Designing a minibinder against a Burkholderiales polyketide cyclase

The chemical problem at this site was how to cover a largely oily surface, built from helix, strand and loop, while accommodating the charged groups and exposed backbone along its edges. The target was a polyketide cyclase from Burkholderiales, possibly a single domain of it, and the binder had 64 residues.

Target sequence: MQVESRVTVSVPPEKIFAIYADVGNWKTWDPDTKDSSIDGPFQTGSKGRITPPKGMAVPMDFISVVPNQSFTVESRIPLFRMLFEHELHPTAAGTEVVHRVTFSGALSFVLGPIVGNPLRTGLPITLASLKRLAESGRVAA

Starting binder: EEEEEEEEEEEEKLLKIALAIIPAVLRAVLKLASSDDPGRPPSPWEYMAVMYKAAREVLEEAAQ

Backbone model:
């Protein structure tokens, strides 16, 4: 099962990727993040944690990081796996940003609809916030 | 008398753990889904947090 949303952002992919790479500051644009961190560099194989607004910190694995193009984090428990995919596609208007969440595992048949339904609203909200940050053009000085 | 050792086949033990994880995770998810957080549905990481906690508790009990 998969839930996906897209937004066009009027900046080049490199600017958006720099926002993603600043893992400790995801809370500035992602309303679903209270705290976030990565152990080591923003690259394939690194491990991190994300703390939602309500609940404990959850481990996340950076299973794929392709500079200025994409990254994917994985979190899993027995019988349920969640992938957060982030893609940056250059366009004439700037960048098309795709956020996609994929559920798999035996429990995904029951849990996917429950977890996925709020994502249909949540992904566009997060993308709109990312767009606002990226397009602000303001140096946070 | 400890001839039976209480150790079941490894396959049966893994099944018991899986059967315990399923209701624990479902219970945690349904509890979160039924909460009335004004203005914002639970995020996927909030669901993951409750599922992770529930699964970890089952695994820790099984390791004792």
């Amino acid at each position: 099962m998969q839930v996906e949303s897209r937004v066009t952002v009027s900046v080049p992919p490199e600017k958006i990727f720099a926002i993603y790479a600043d893992v400790g500051n995801w809370k500035t644009w992602d309303p679903d993040t209270k705290d976030s961190s990565i152990d080591g560099p923003f690259q394939t194989g690194s491990k991190g944690r994300i703390t939602p607004p309500k609940g404990m910190a959850v481990p996340m694995d950076f299973i794929s990081v392709v500079p200025n193009q994409s990254f994917t984090v994985e979190s899993r428990i027995p019988l349920f796996r969640m992938l957060f995919e982030h893609e940056l596609h250059p366009t004439a208007a700037g960048t098309e940003v795709v956020h996609r969440v994929t559920f798999s595992g035996a429990l995904s048949f029951v849990l996917g609809p429950i977890v996925g339904n709020p994502l249909r609203t949540g992904l566009p909200i997060t993308l709109a916030s990312l767009k606002r940050l990226a397009e602000s053009g303001r140096v946070a000085a | 008398e400890e001839e039976e050792e209480e150790e079941e086949e490894e396959e049966e033990k893994l099944l018991k753990i899986a059967l315990a994880i399923i209701p624990a995770v479902l219970r945690a998810v349904l509890k979160l889904a039924s909460s009335d957080d004004p203005g914002r549905p639970p995020s996927p990481w909030e669901y993951m947090a409750v599922m992770y906690k529930a699964a970890r508790e089952v695994l820790e009990e099984a390791a004792q």

Every structure and binding outcome described here came from computation, not experiment. Each variant was built on the baseline, the best design up to that point, and compared with it.

Variant 1. V29I and A55P altered both binder helices. V29 had rested against the target's L111 and I114, and A55 against its I77. The pair was predicted to destabilize the complex severely and was dropped. No reliable pose emerged. Proline interrupts a helix's backbone hydrogen bonding, making it a suspect, though isoleucine may have contributed.

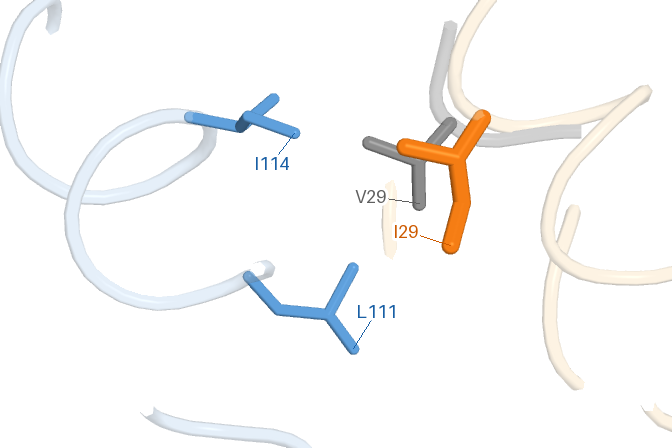
V29I near target L111 and I114, with the old side chain gray, the new one orange and target residues blue, as in all close-ups. Only one of the repeated predictions is pictured each time, with dashes for its possible hydrogen bonds; the text follows the consensus of the predictions, so the two can differ.

Variant 2. P44A and M48F fell in the binder's second helix. P44 had touched target F84 and L119, while M48 lay among target V58, S75, R76, F80 and M82. This variant came out ahead in the prediction and became the baseline. A44 kept only L119, while F48 retained methionine's partners and added I77. A rigid aromatic ring plausibly filled this hydrophobic hollow better, although the changes were not separated.

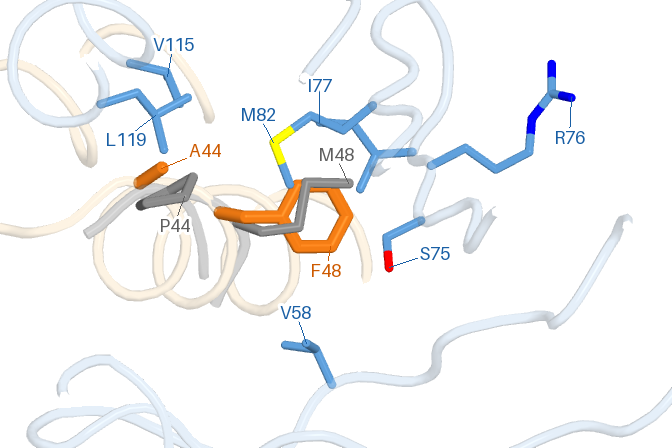
M48F and P44A with target V58, S75, R76, I77, M82 and L119.

Variant 3. Next came K13H, A18L and W45L. K13 had no lasting target contact, A18 grazed target L79, and W45 spread across target I50, P52, V58, S75, M82 and F84. The combination was predicted to be beneficial, and all three were carried forward. H13 stayed clear of the target, L18 brushed P78 and L79, and L45 kept just I50 and P52. The contacts did not explain the gain.

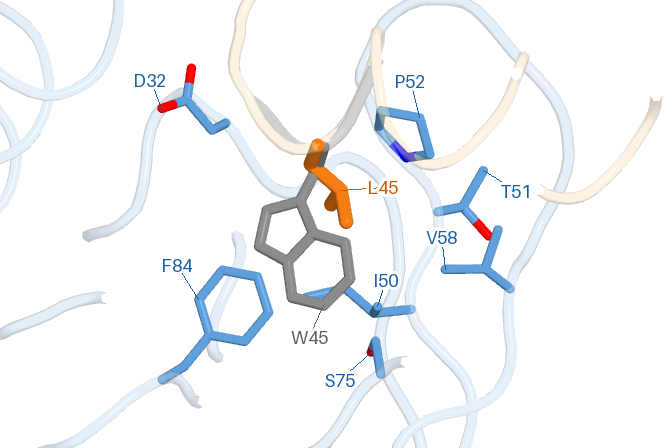
W45L with target I50, P52, V58, S75 and F84.

Variant 4. A44V and L45F enlarged neighbouring side chains that had touched target L119 and target I50 and P52, respectively. The result was predicted to be neutral, so the baseline stood. V44 additionally reached target M82, F84 and F103, and F45 reached V58, M82 and F84, but binder F48 lost target F80. Gains in one spot may have been offset next door.

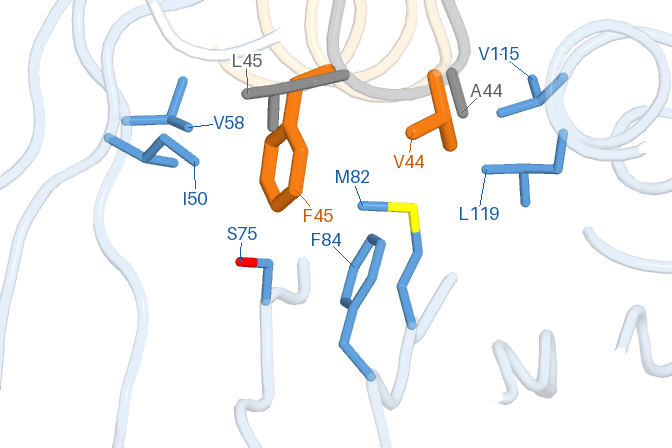
L45F and A44V with target I50, V58, M82, F84 and L119.

Variant 5. E1N, I22A and E46D were made together. E1 had been free of the target, I22 met target L79 and L107, and E46 lay along target P52, P53 and K54, hydrogen bonding to the K54 backbone. The variant came out level and was not kept. A22 retained L107, D46 preserved the hydrogen bond, and binder D37 formed a salt bridge with K54. The shorter acid seemed able to do glutamate's polar job.

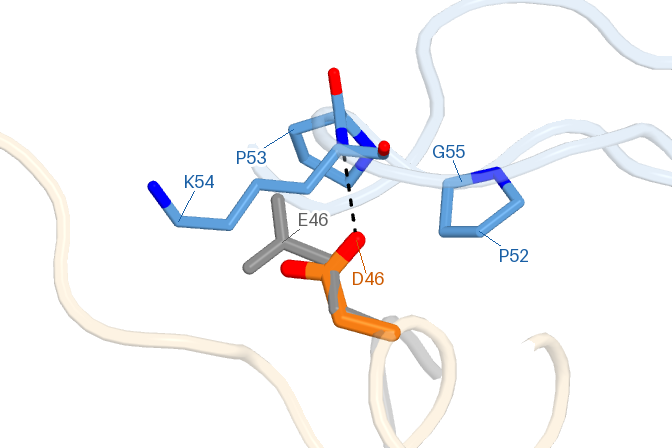
E46D beside target P52, P53, K54 and G55.

Variant 6. I22A and E46D returned, now with I21V, in the first helix, where isoleucine had leaned on target P78. This set came out behind in the prediction. V21 only skimmed P78, while A22 and D46 behaved as before. The comparison with variant 5 pointed to I21V, suggesting that isoleucine's extra carbon mattered, at least with position 22 also trimmed.

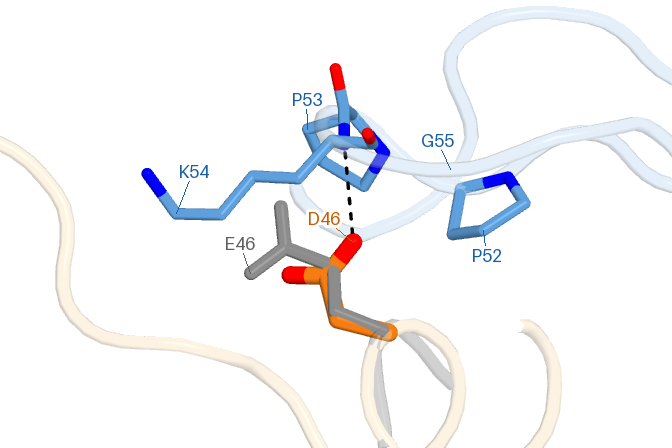
E46D with target residues P52 through G55.

Variant 7. L15E and P38D placed acids at positions without lasting target contact, while I22A again shortened the partner of target L79 and L107. Predicted stability was essentially unchanged, and the baseline stayed. Neither acid engaged the target, A22 kept L107, and binder D37 paired with target K54. Position 22's hold on L79 appeared dispensable.

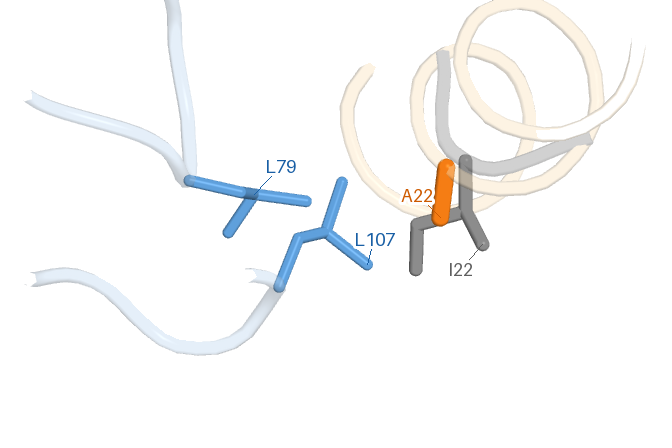
I22A near target L79 and L107.

Variant 8. S34R, in the first helix, accompanied P38D in the connecting loop. Neither old residue had engaged the target steadily. The prediction was neutral, and neither change was retained. The new residues also stayed off the target, which probably explained the tolerance. Binder R40 no longer sat near the like-charged target K54, without evident benefit.

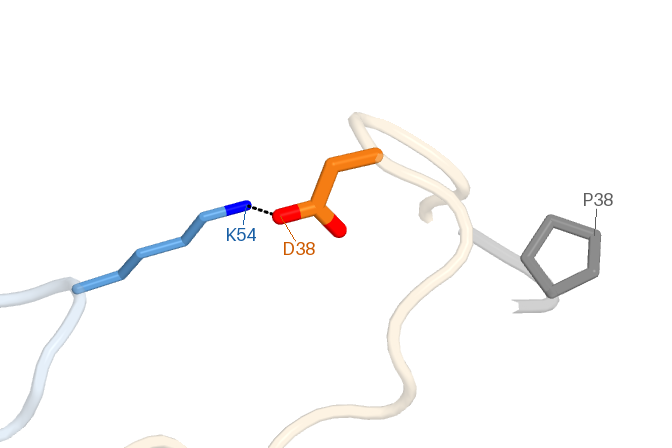
P38D near target K54, with the old binder overlaid on the new pose.

Variant 9. V29M, P42L and Y47I surrounded the target's helical patch. V29 had met target L111 and I114, P42 grazed P118, and Y47 covered I114, V115 and P118. The variant fell far behind in the prediction. All three replacements made only glancing contacts, and binder L26 lost target L111. The patch had apparently lost its close-fitting cover.

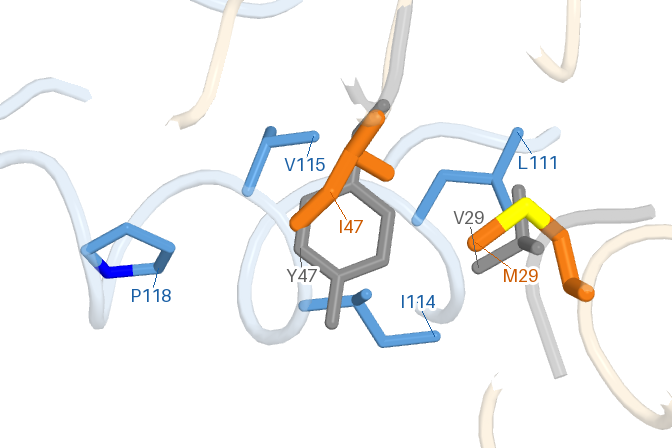
Y47I and V29M with target L111, I114, V115 and P118.

Variant 10. S43E, Y47L and F48T replaced a loop serine that skimmed target D32 and P118, the tyrosine over the target's helical patch, and the phenylalanine in its hollow. Together they were predicted to be strongly deleterious. E43 approached the like-charged D32, L47 kept only V115, and T48 only M82. Binder E46 also lost its hydrogen bond. Both repulsion and lost aromatic packing could have contributed.

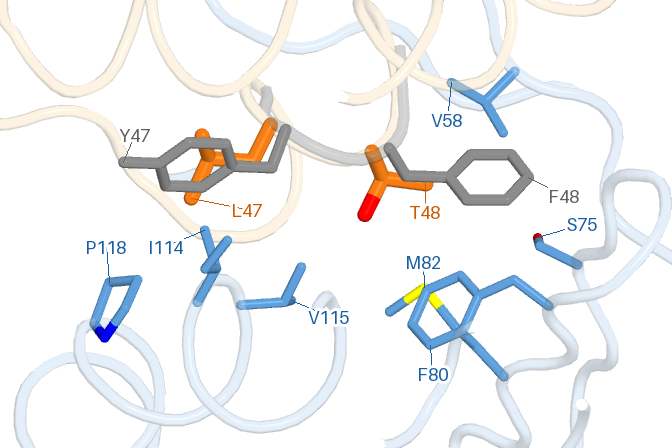
F48T and Y47L with target V58, F80, M82, I114, V115 and P118.

Variant 11. I22D, A44I and E46A changed the residues facing target L79 and L107, target L119, and the target's P52 to K54 loop, respectively. A large destabilization was predicted. The binder shifted: I44 lodged among target residues including F80, M82 and F84, but D22 disengaged, A46 made no hydrogen bond, and binder I21, V25 and L26 lost their partners. Bulk at 44, or charge beside target leucines, may have unseated the first helix.

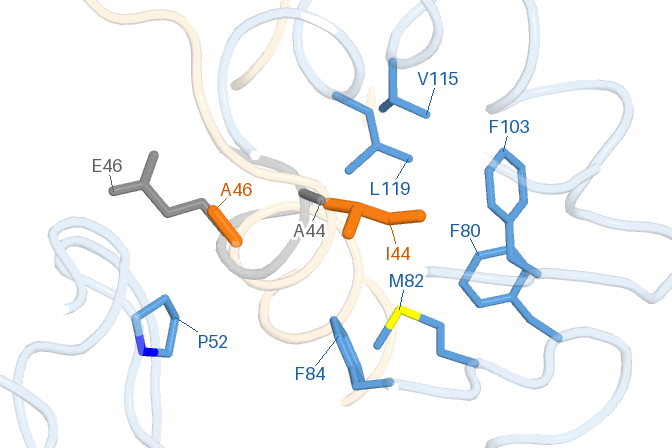
A44I and E46A with target P52, F80, M82, F84 and L119.

Variant 12. I21S, S43F and R56Y came next. I21 had contacted target P78, S43 lightly met D32 and P118, and R56 lay against M56. The variant came out far behind, and the model could not place the binder reliably. Losing the hydrophobic side chain at 21 would fit variant 6, but either new ring might also have interfered.

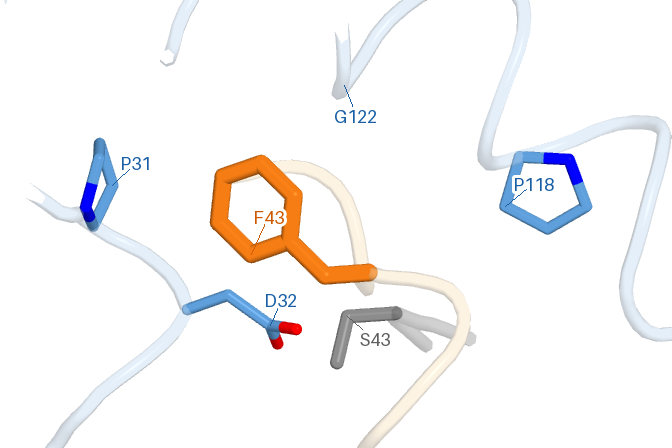
S43F near target P31, D32, P118 and G122.

Variant 13. V25F and V29Y put rings on the first helix, where V25 had touched target I77 and V29 target L111 and I114. This was predicted to destabilize the complex greatly. F25 added L107, but Y29 and binder L26 both lost L111, and binder Y47 lost I114. The rings were probably too bulky for this closely fitted face.

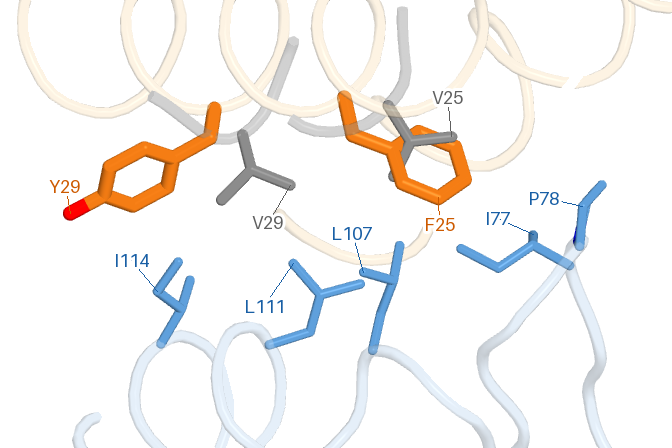
V25F and V29Y with target I77, L107, L111 and I114.

Variant 14. A44E and L45Y introduced polar groups where alanine had met target L119 and leucine target I50 and P52. The prediction put this variant behind the baseline. Y45 hydrogen bonded to target S75, but E44 sat near the negative D32, and binder F48 lost F80. An acid in these oily surroundings, close to another acid, likely cost more than the hydrogen bond returned.

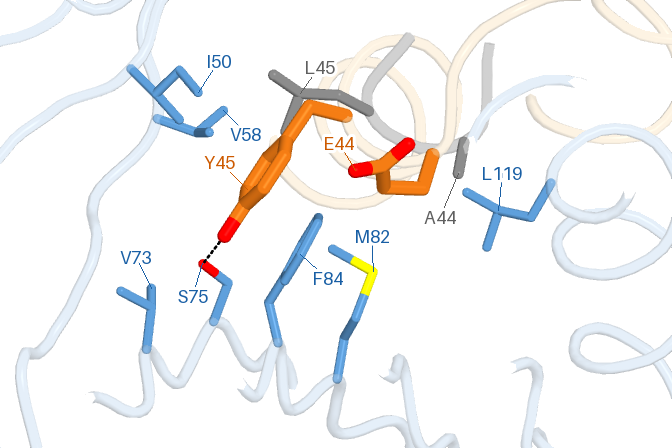
L45Y and A44E with target I50, S75, M82, F84 and L119.

Variant 15. L45S and E46L reversed the polarity pattern of the leucine on target I50 and P52 and the glutamate bonded to the target's K54 backbone. The pair was predicted to be deleterious. S45 traded its packing for a hydrogen bond to the target's D32 backbone, while L46 touched P52 and K54 without hydrogen bonding. Each position seemed better served by its previous chemistry.

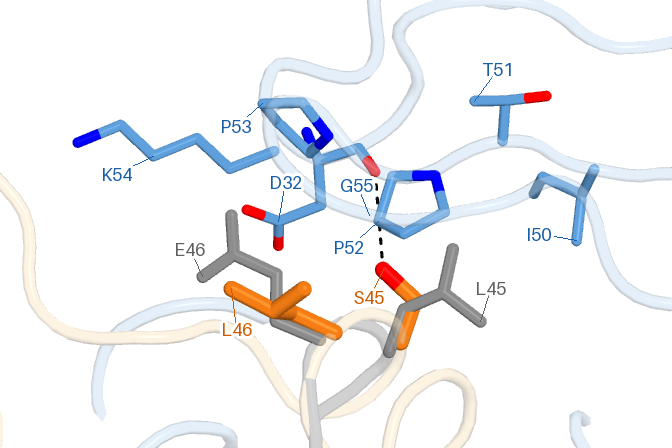
E46L and L45S with target D32, I50, P52, P53 and K54.

Variant 16. F48Y added a hydroxyl to the ring in the hollow, and Y52L replaced the tyrosine covering target M56, V58, P59 and I77. These changes came out behind in the prediction. L52 kept the same partners, whereas Y48 hydrogen bonded to the target's R76 backbone but lost I77 and F80. Satisfying the hydroxyl may have drawn the ring from its hydrophobic seat.

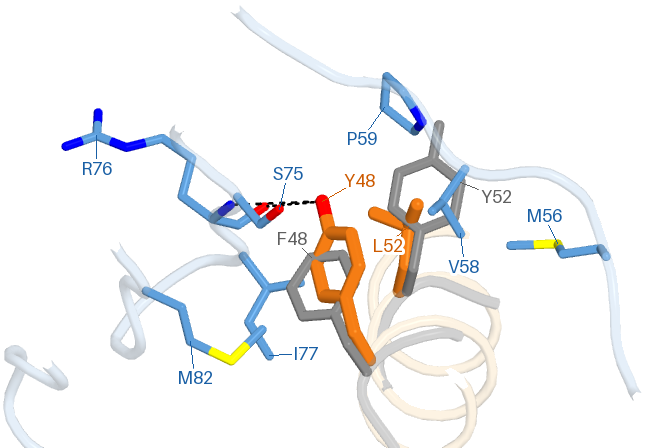
F48Y and Y52L with target M56, V58, P59, R76 and I77.

Variant 17. L26F, P42A and A44Q altered residues that had touched target L111, grazed P118 and met L119, respectively. The set was predicted to destabilize the complex. F26 added target L107 and V110, A42 still grazed P118, and Q44 added V115. The contacts offered no clear explanation, though burying a polar amide among hydrophobic residues could have been costly.

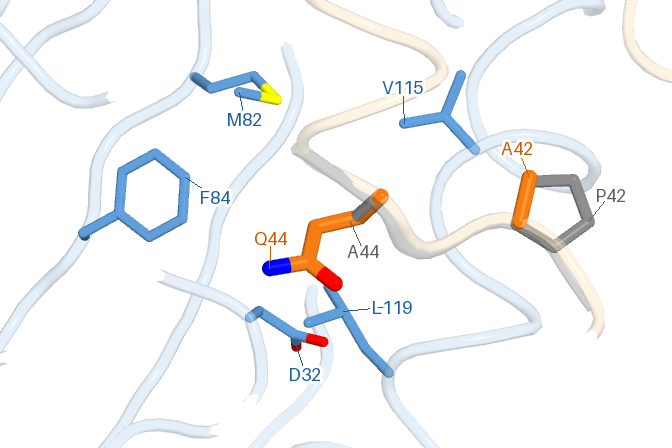
A44Q and P42A with target D32, M82, F84, V115 and L119.

Variant 18. I22R and A49L replaced the isoleucine on target L79 and L107 and the alanine against target P52. The predicted effect was strongly deleterious. R22 kept only L107, and L49 spread to G55 and V58, while binder L26 lost L111 and binder E46 stopped resting against K54. Charge beside leucines, or crowding at the target loop, may have disturbed the fit.

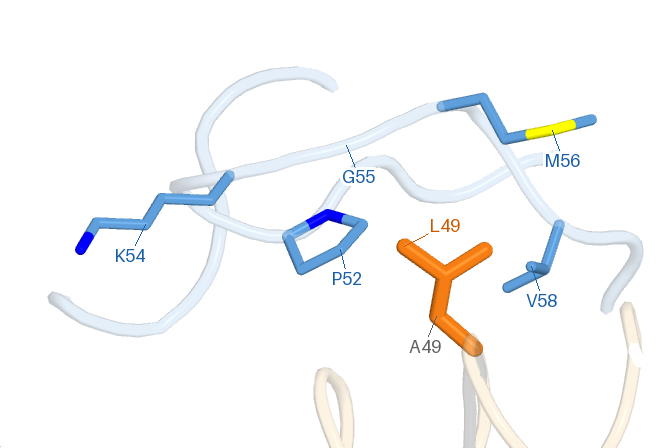
A49L with target P52, K54, G55, M56 and V58.

The best design overall was variant 3, carrying K13H, A18L, P44A, W45L and M48F. It came out far ahead of the starting binder in the prediction, with a confidently modelled interface.

Final binder: EEEEEEEEEEEEHLLKILLAIIPAVLRAVLKLASSDDPGRPPSALEYFAVMYKAAREVLEEAAQ

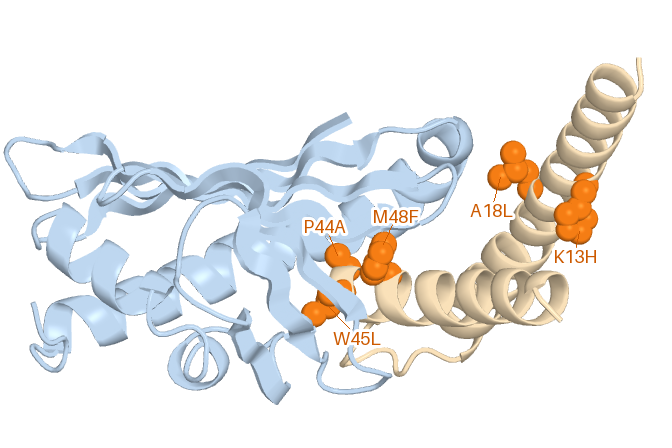
The final complex, with the target pale blue, the binder pale orange and side chains differing from the start as orange spheres.

What did this target want? Since changes came in groups, the preferences remained inferences. On the second helix, the predictions favored phenylalanine at 48 in the hollow around target V58, I77, F80 and M82, and tyrosine at 47 over target I114, V115 and P118, with M51 and Y52 extending the cover. They favored a small nonpolar residue at 44, leucine or phenylalanine at 45, alanine at 49, and an acid at 46 to hydrogen bond with the target's K54 backbone.

On the first helix, the predictions favored aliphatic side chains: I21 on target P78, V25 on I77, and L26 and V29 on L111, with isoleucine or alanine at 22. They disfavored variants with charge at 22, acids near target D32, polar groups at 44, 45 or 48, extra bulk at 25, 26, 29 or 49, or proline within the second helix at 55. Keeping both helices snugly seated appeared to matter more than extending any one side chain's reach.